The target is an ArsR family transcriptional regulator from Halomarina.

Target sequence: MLATNADSEAVTTPTTDEALALLTDVHRRRVLVSLLDDDIVDPETTLLGDDCPAVELHHVHLPKLDEADVVDWDRDGGFVHRGDRYESIRPLLELLAENPGHLPPNWL

Starting minibinder: SDDEVVEIFEELGAGAERARDLEDALRLYAPVKPFVFAHPENERGIAALYRMLRLVQELHREERAN

Structure prediction before any mutation:
């Protein structure tokens, strides 16, 4: 659901519930936070030290992030870019990344 | 053998430092990744993969800034 030259539909801000649902999983949080510093990431390499099974990453997490348009998942190259709705959640991601001591352990 | 894997990672890491644009960096990154994932105990391989990813990210940023 993206604004394009051919589409008149506007990019929407996710609701609080939609944003929270995306943030319920540590691996999705880490991918989203990694995109603060880099406009392209390889989620498999980024999460290499984590216990994220590849099957779960590719069939649950990346599809959820891509479907929500917060990331753009290049299935051919395996890289992830910021999606059209990423900027709407960036302030929340920055708040989390800048205040790690206020978060539960292993939240990021 | 493990020694042969380490030599491959070192050669590929050195090749990555010589990459001058994003396409070259990606061409080197793609074959290194499966070797590192097959040898997760090899710290030198992991370090090489992270270094190559960092280079991809830096070159990607430079191309978008131009």

All structures and all changes in binding described here were computed, and none was checked by experiment.

The first mutant combined Gly13Ala in the binder's first helix with Val32Leu in its second, and it came out ahead in the prediction. Neither position made steady contact with the target before or after. Alanine and leucine both suit helices better than the residues they replaced, so the benefit may have lain in the binder's own fold. This mutant became the template.

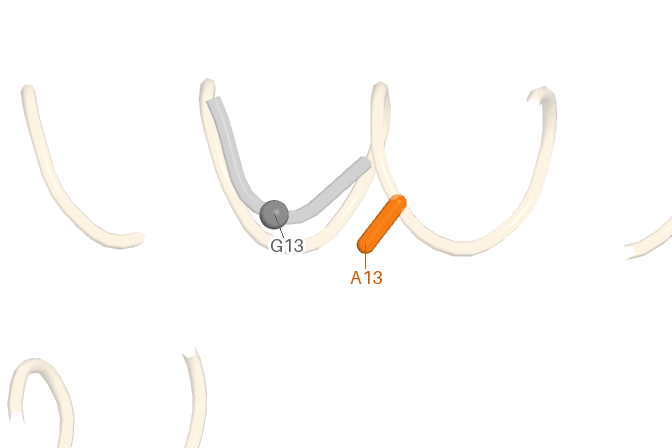
Gly13Ala, with no target residue near enough to draw; close-ups show old side chains in gray, new ones in orange and target residues in blue. These views use one predicted model apiece and draw its polar contacts as dashes; only those that persist from model to model count as bonds in the text.

Tyr50Trp, Gln57Lys and His60Met, all in the third helix, brought a large predicted loss. Trp50 still packed on target Thr45 but lacked the tyrosine's hydrogen bond to its backbone. Lys57 traded a hydrogen bond to the backbone of target Ile40 for a salt bridge with Asp38, and Met60 gave up one to target Asp39 while reaching Phe79. The new contacts apparently could not repay the lost hydrogen bonds. The template was kept.

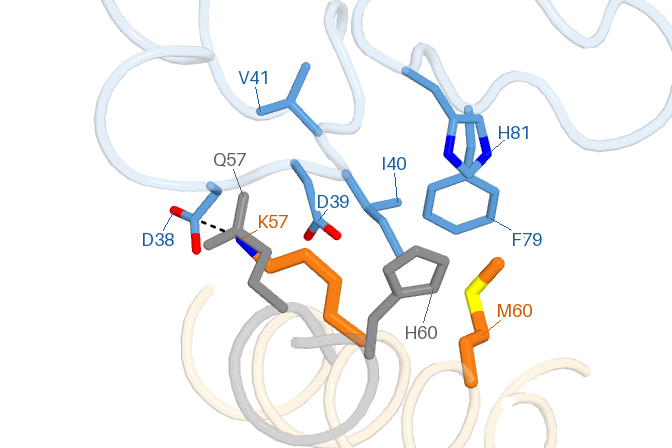
Gln57Lys and His60Met near target Asp38, Asp39, Ile40 and Phe79.

Leu49Arg, Leu53Ile and Gln57Arg together were computed to be strongly unfavorable and were discarded. In the template, both leucines packed on target Thr45, Leu53 also met Asp42, and Gln57 lay against target Asp38 and Ile40. The mutant could not be placed reliably on the target, so adding positive charge opposite this acidic surface was evidently not enough.

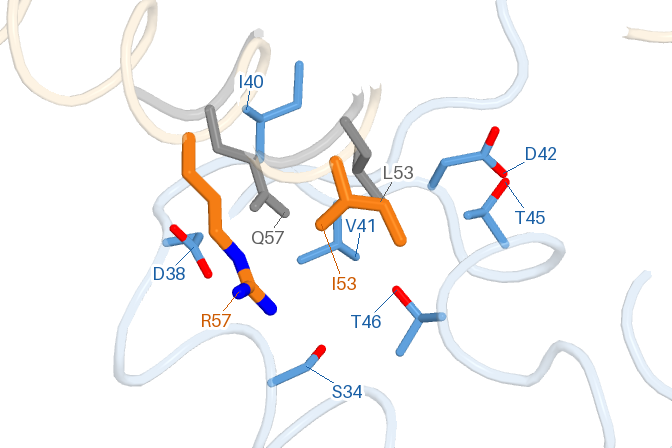
Gln57Arg and Leu53Ile, overlaid on the template's pose, near target Asp38, Ile40, Asp42 and Thr45.

With Leu49Asn, Tyr50Thr and Arg64Tyr, the design fell far behind in the prediction. Asn49 hydrogen-bonded to target Thr45 where leucine had packed, and the short Thr50 only grazed that residue. Tyr64, being uncharged, could not keep the arginine's salt bridge with target Asp39. Losing both nonpolar cover and a charge pair may explain the result, and the template stood.

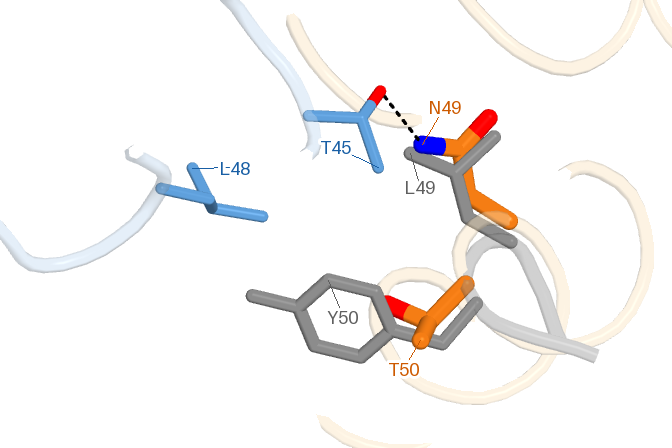
Tyr50Thr and Leu49Asn beside target Thr45 and Leu48.

The combination of Phe37Trp, Leu49Asn and Leu53Val was predicted to weaken binding sharply and was dropped. Phe37, in the second helix, had rested on target Glu44 and Leu48, next to where the two leucines covered Thr45. No dependable binding pose emerged, perhaps because enlarging one side chain and shortening two others spoiled the fit of this patch.

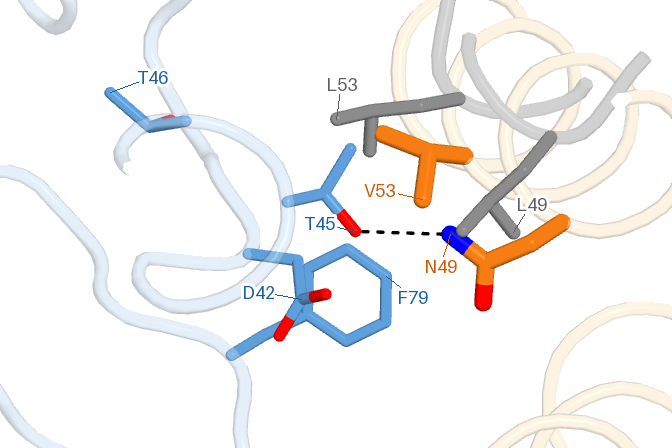
Leu53Val and Leu49Asn near target Asp42, Thr45, Thr46 and Phe79.

Next came Ala13Gly, Ile46Val and Tyr50Asn, which yielded a predicted gain. The restored Gly13 stayed clear of the target, and Val46 packed on target Leu48 as isoleucine had. Asn50 lost the tyrosine's hydrogen bond and packing and scarcely reached target Thr45, but binder Phe37 now packed on that threonine. The smaller side chains may have let the phenyl ring settle closer, and Tyr50 was evidently dispensable. This became the new template.

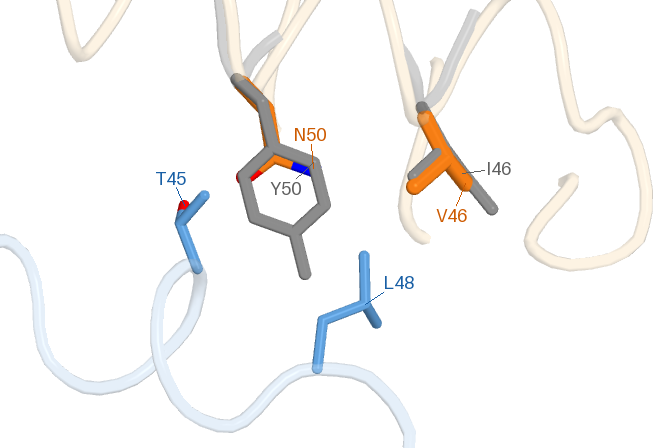
Tyr50Asn and Ile46Val beside target Thr45 and Leu48.

Pro31Glu with Phe37Met was computed to be highly unfavorable and was not kept. Position 31, in the second helix, had no steady target contact in either form. Met37 retained target Glu44 and Leu48 but lost Thr45, suggesting that a flexible chain filled this spot less well than a flat ring. An indirect cost from Glu31, an added acid on a binder facing an acidic site, was also possible.

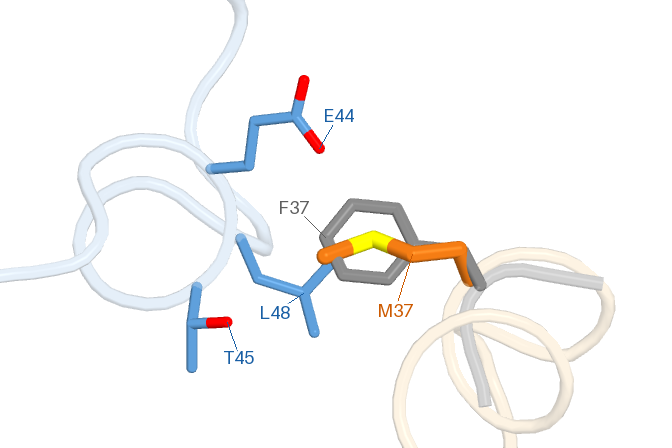
Phe37Met against target Glu44, Thr45 and Leu48.

A mutant carrying Glu7Arg, Gly13Ala and Asn50Arg came out behind in the prediction. The two first-helix positions remained out of steady contact. Arg50 reached farther than asparagine and hydrogen-bonded to the backbone of target Leu48, while binder Phe37 lost its packing on target Thr45. That exchange did not clearly account for the result, and the template was unchanged.

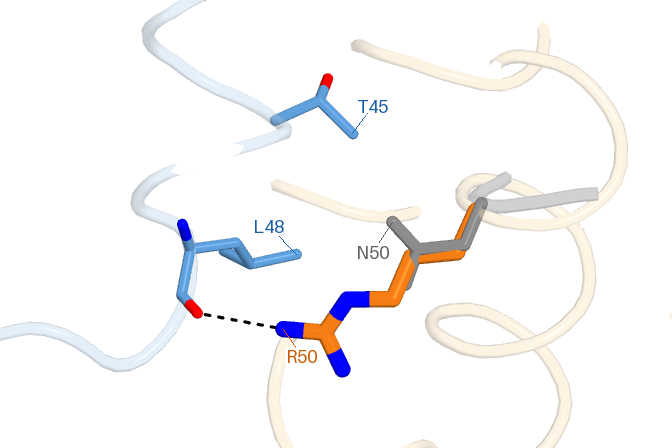
Asn50Arg near target Thr45 and Leu48.

Pairing Asn50Arg with Ala19Val and Asp21Arg gave a steep predicted loss. Here Arg50 merely brushed target Thr45 and Leu48, and binder Phe37 again came off the threonine. Neither position 19 in the first helix nor position 21 in the following loop held a target contact, so any harm from them was presumably indirect, perhaps through the fold. The mutant was set aside.

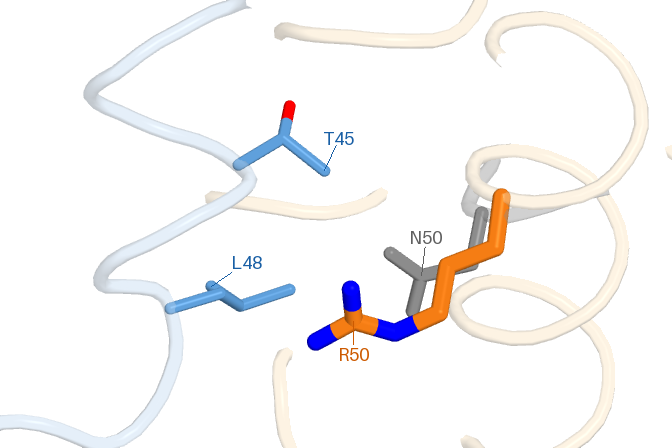
Asn50Arg with target Thr45 and Leu48.

Lys33Ala, Phe37Tyr and Leu49Met were predicted to weaken binding greatly, and the template stayed. Lys33, in the second helix, had formed salt bridges with target Asp42 and Glu44, which alanine cannot do. The other replacements altered residues that had packed on target Thr45. With no trustworthy pose to inspect, the missing charge was a plausible cause but an unproven one.

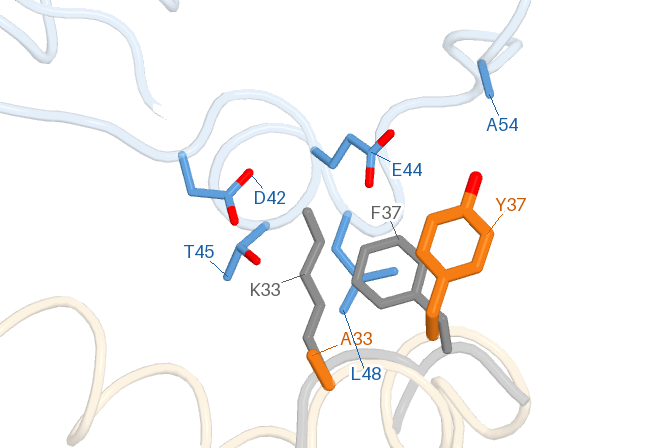
Phe37Tyr and Lys33Ala, overlaid on the template's pose, near target Asp42, Glu44, Thr45 and Leu48.

The double replacement Leu53Tyr and Gln57Tyr finished well behind in the prediction and was rejected. Leu53 had fitted against target Asp42 and Thr45, and Gln57, one helical turn along, had bonded to the backbone of target Ile40. The mutant's placement was uncertain, possibly because two bulky rings could not fit where the helix lay so close to the target.

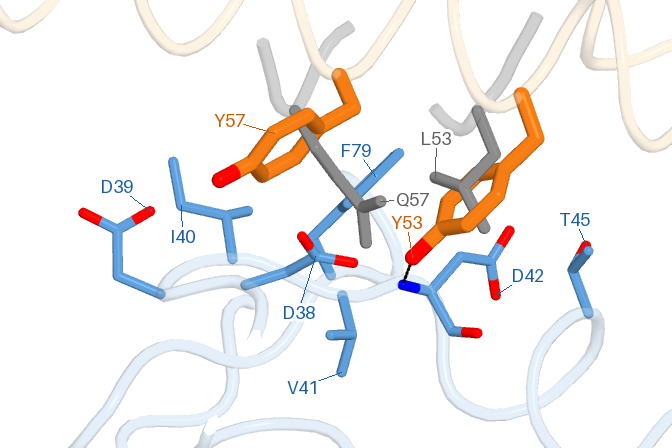
Leu53Tyr and Gln57Tyr near target Asp38, Ile40, Asp42 and Thr45.

For Lys33Leu and Arg61Ile, the result was a large predicted loss. Lys33 had paired with target Asp42 and Glu44, and Arg61, late in the third helix, with target Asp38. Nonpolar side chains offer these carboxylates no charged partner, which may be why no convincing pose was found. The template kept both basic residues.

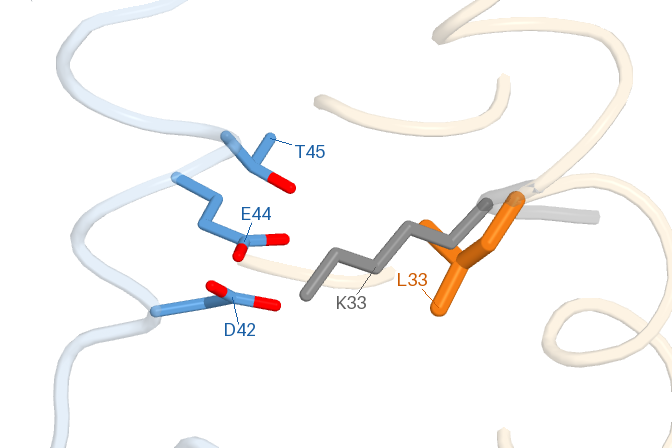
Lys33Leu, overlaid on the template's pose, near target Asp42, Glu44 and Thr45.

Pro31Arg, Phe35Val and Asn50Arg were predicted to strengthen binding, and this mutant became the template. Arg50 hydrogen-bonded to the backbone of target Leu48, and binder Phe37 lost target Thr45, while positions 31 and 35 made no steady contact. The same interface changes had accompanied an earlier predicted loss, so they could not explain the gain alone. Removing a proline from the second helix, or adding positive charge there, may have helped.

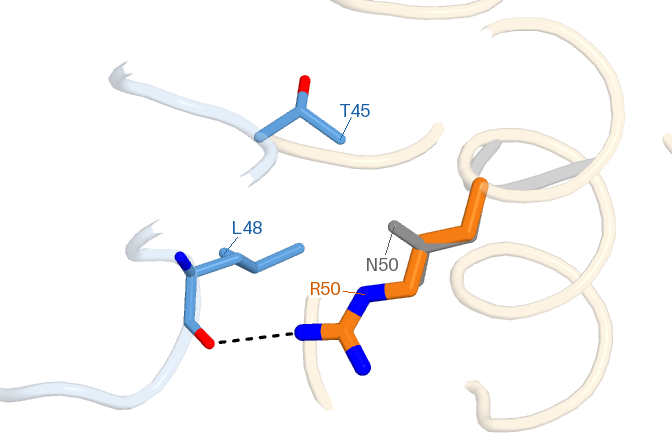
Asn50Arg alongside target Thr45 and Leu48.

Phe37Trp with Arg50Gln was computed to be very unfavorable. Trp37 packed on target Glu44 and Leu48, just as phenylalanine had, so its larger ring found no new partner. Gln50 lost the hydrogen bond to the backbone of target Leu48 and touched the target only lightly. Either replacement could have been responsible, and neither was carried forward.

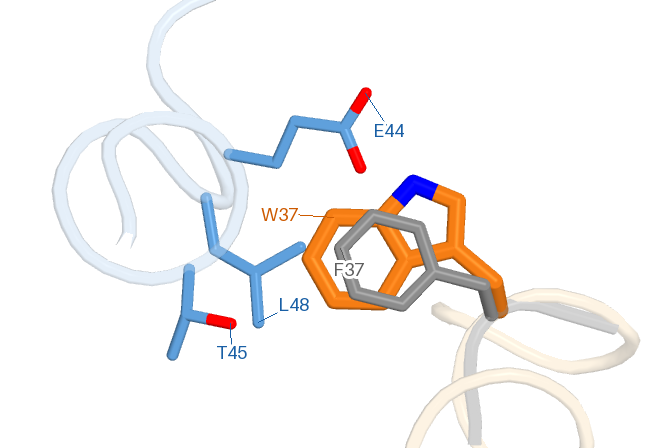
Phe37Trp against target Glu44, Thr45 and Leu48.

Leu26Phe, Phe37Gln and Arg64Glu produced a predicted loss and were not adopted. Phe26, in the second helix, kept target Phe79 and added Ile40, though binder Gln57 lost its packing on that isoleucine. Gln37 hydrogen-bonded to target Glu44 but no longer covered Leu48. Glu64 put a negative charge beside target Asp39, turning a salt bridge into a likely repulsion.

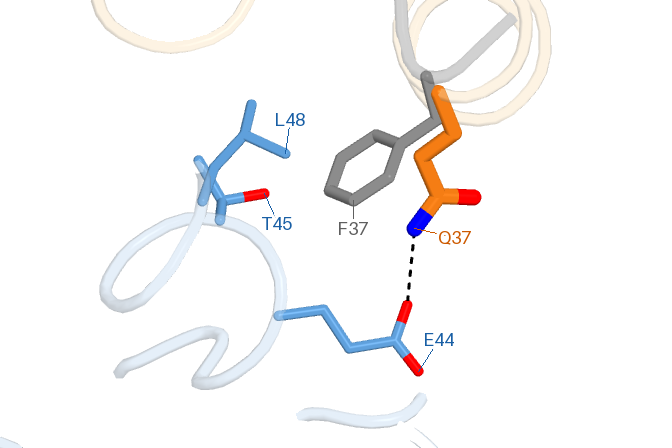
Phe37Gln near target Glu44, Thr45 and Leu48.

The mutant with Tyr29His, Val56Leu and Arg61Asn trailed far behind in the prediction, leaving the template in place. His29, in the second helix, preserved the tyrosine's hydrogen bonds to target Asp42 and Thr45, and Leu56 packed on target Phe79, which valine had hardly reached. However, Asn61 offered target Asp38 only a hydrogen bond instead of a salt bridge, and binder His60 lost its bond to target Asp39. A weaker hold on these aspartates may have outweighed the extra packing.

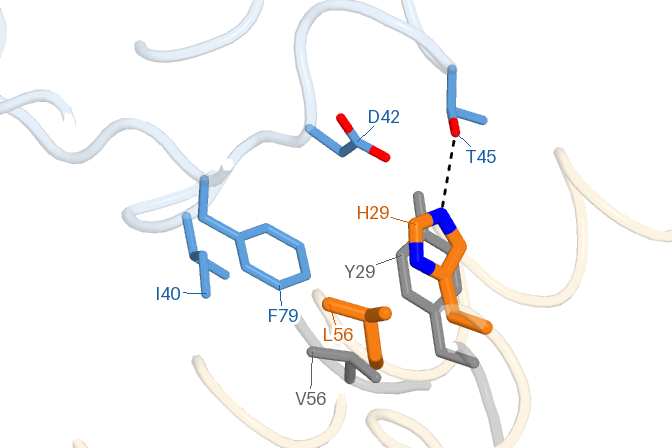
Tyr29His and Val56Leu near target Ile40, Asp42, Thr45 and Phe79.

The best design overall was the template that arose from Pro31Arg, Phe35Val and Asn50Arg. Relative to the start it carried Pro31Arg, Val32Leu, Phe35Val, Ile46Val and Tyr50Arg. It came out far ahead of the start in the prediction, with a confidently modelled interface.

Final sequence: SDDEVVEIFEELGAGAERARDLEDALRLYARLKPVVFAHPENERGVAALRRMLRLVQELHREERAN

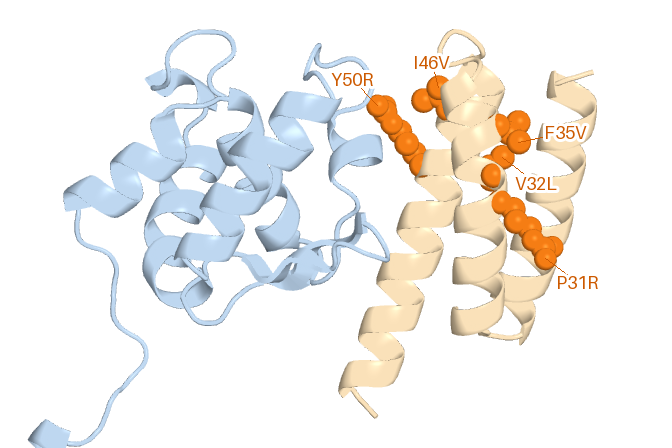
The final complex, with the target in pale blue, the binder in pale orange and side chains that differ from the start as orange spheres.

For this target, the predictions favor a binder whose second and third helices meet acidic residues with positive charges: Lys33 for target Asp42 and Glu44, Arg61 for Asp38, and Arg64 for Asp39. They also favor hydrogen bonds from Tyr29 to target Asp42 and Thr45, from Gln57 to the backbone of target Ile40, and from His60 to target Asp39. The preferred packing comes from moderately sized nonpolar side chains, with Leu26 on target Phe79, Phe37 and Val46 on target Leu48, and Leu49 and Leu53 on target Thr45. Position 50 was more accommodating, taking asparagine or arginine depending on the accompanying replacements, and positions outside the interface also appeared to matter.

The predictions argue against neutralizing or reversing the basic contacts, replacing Phe37 or the leucines at 49 and 53, and exchanging Gln57 for a basic or aromatic residue. Because every mutant combined several replacements, these preferences describe patterns across designs rather than the proven effect of any one residue.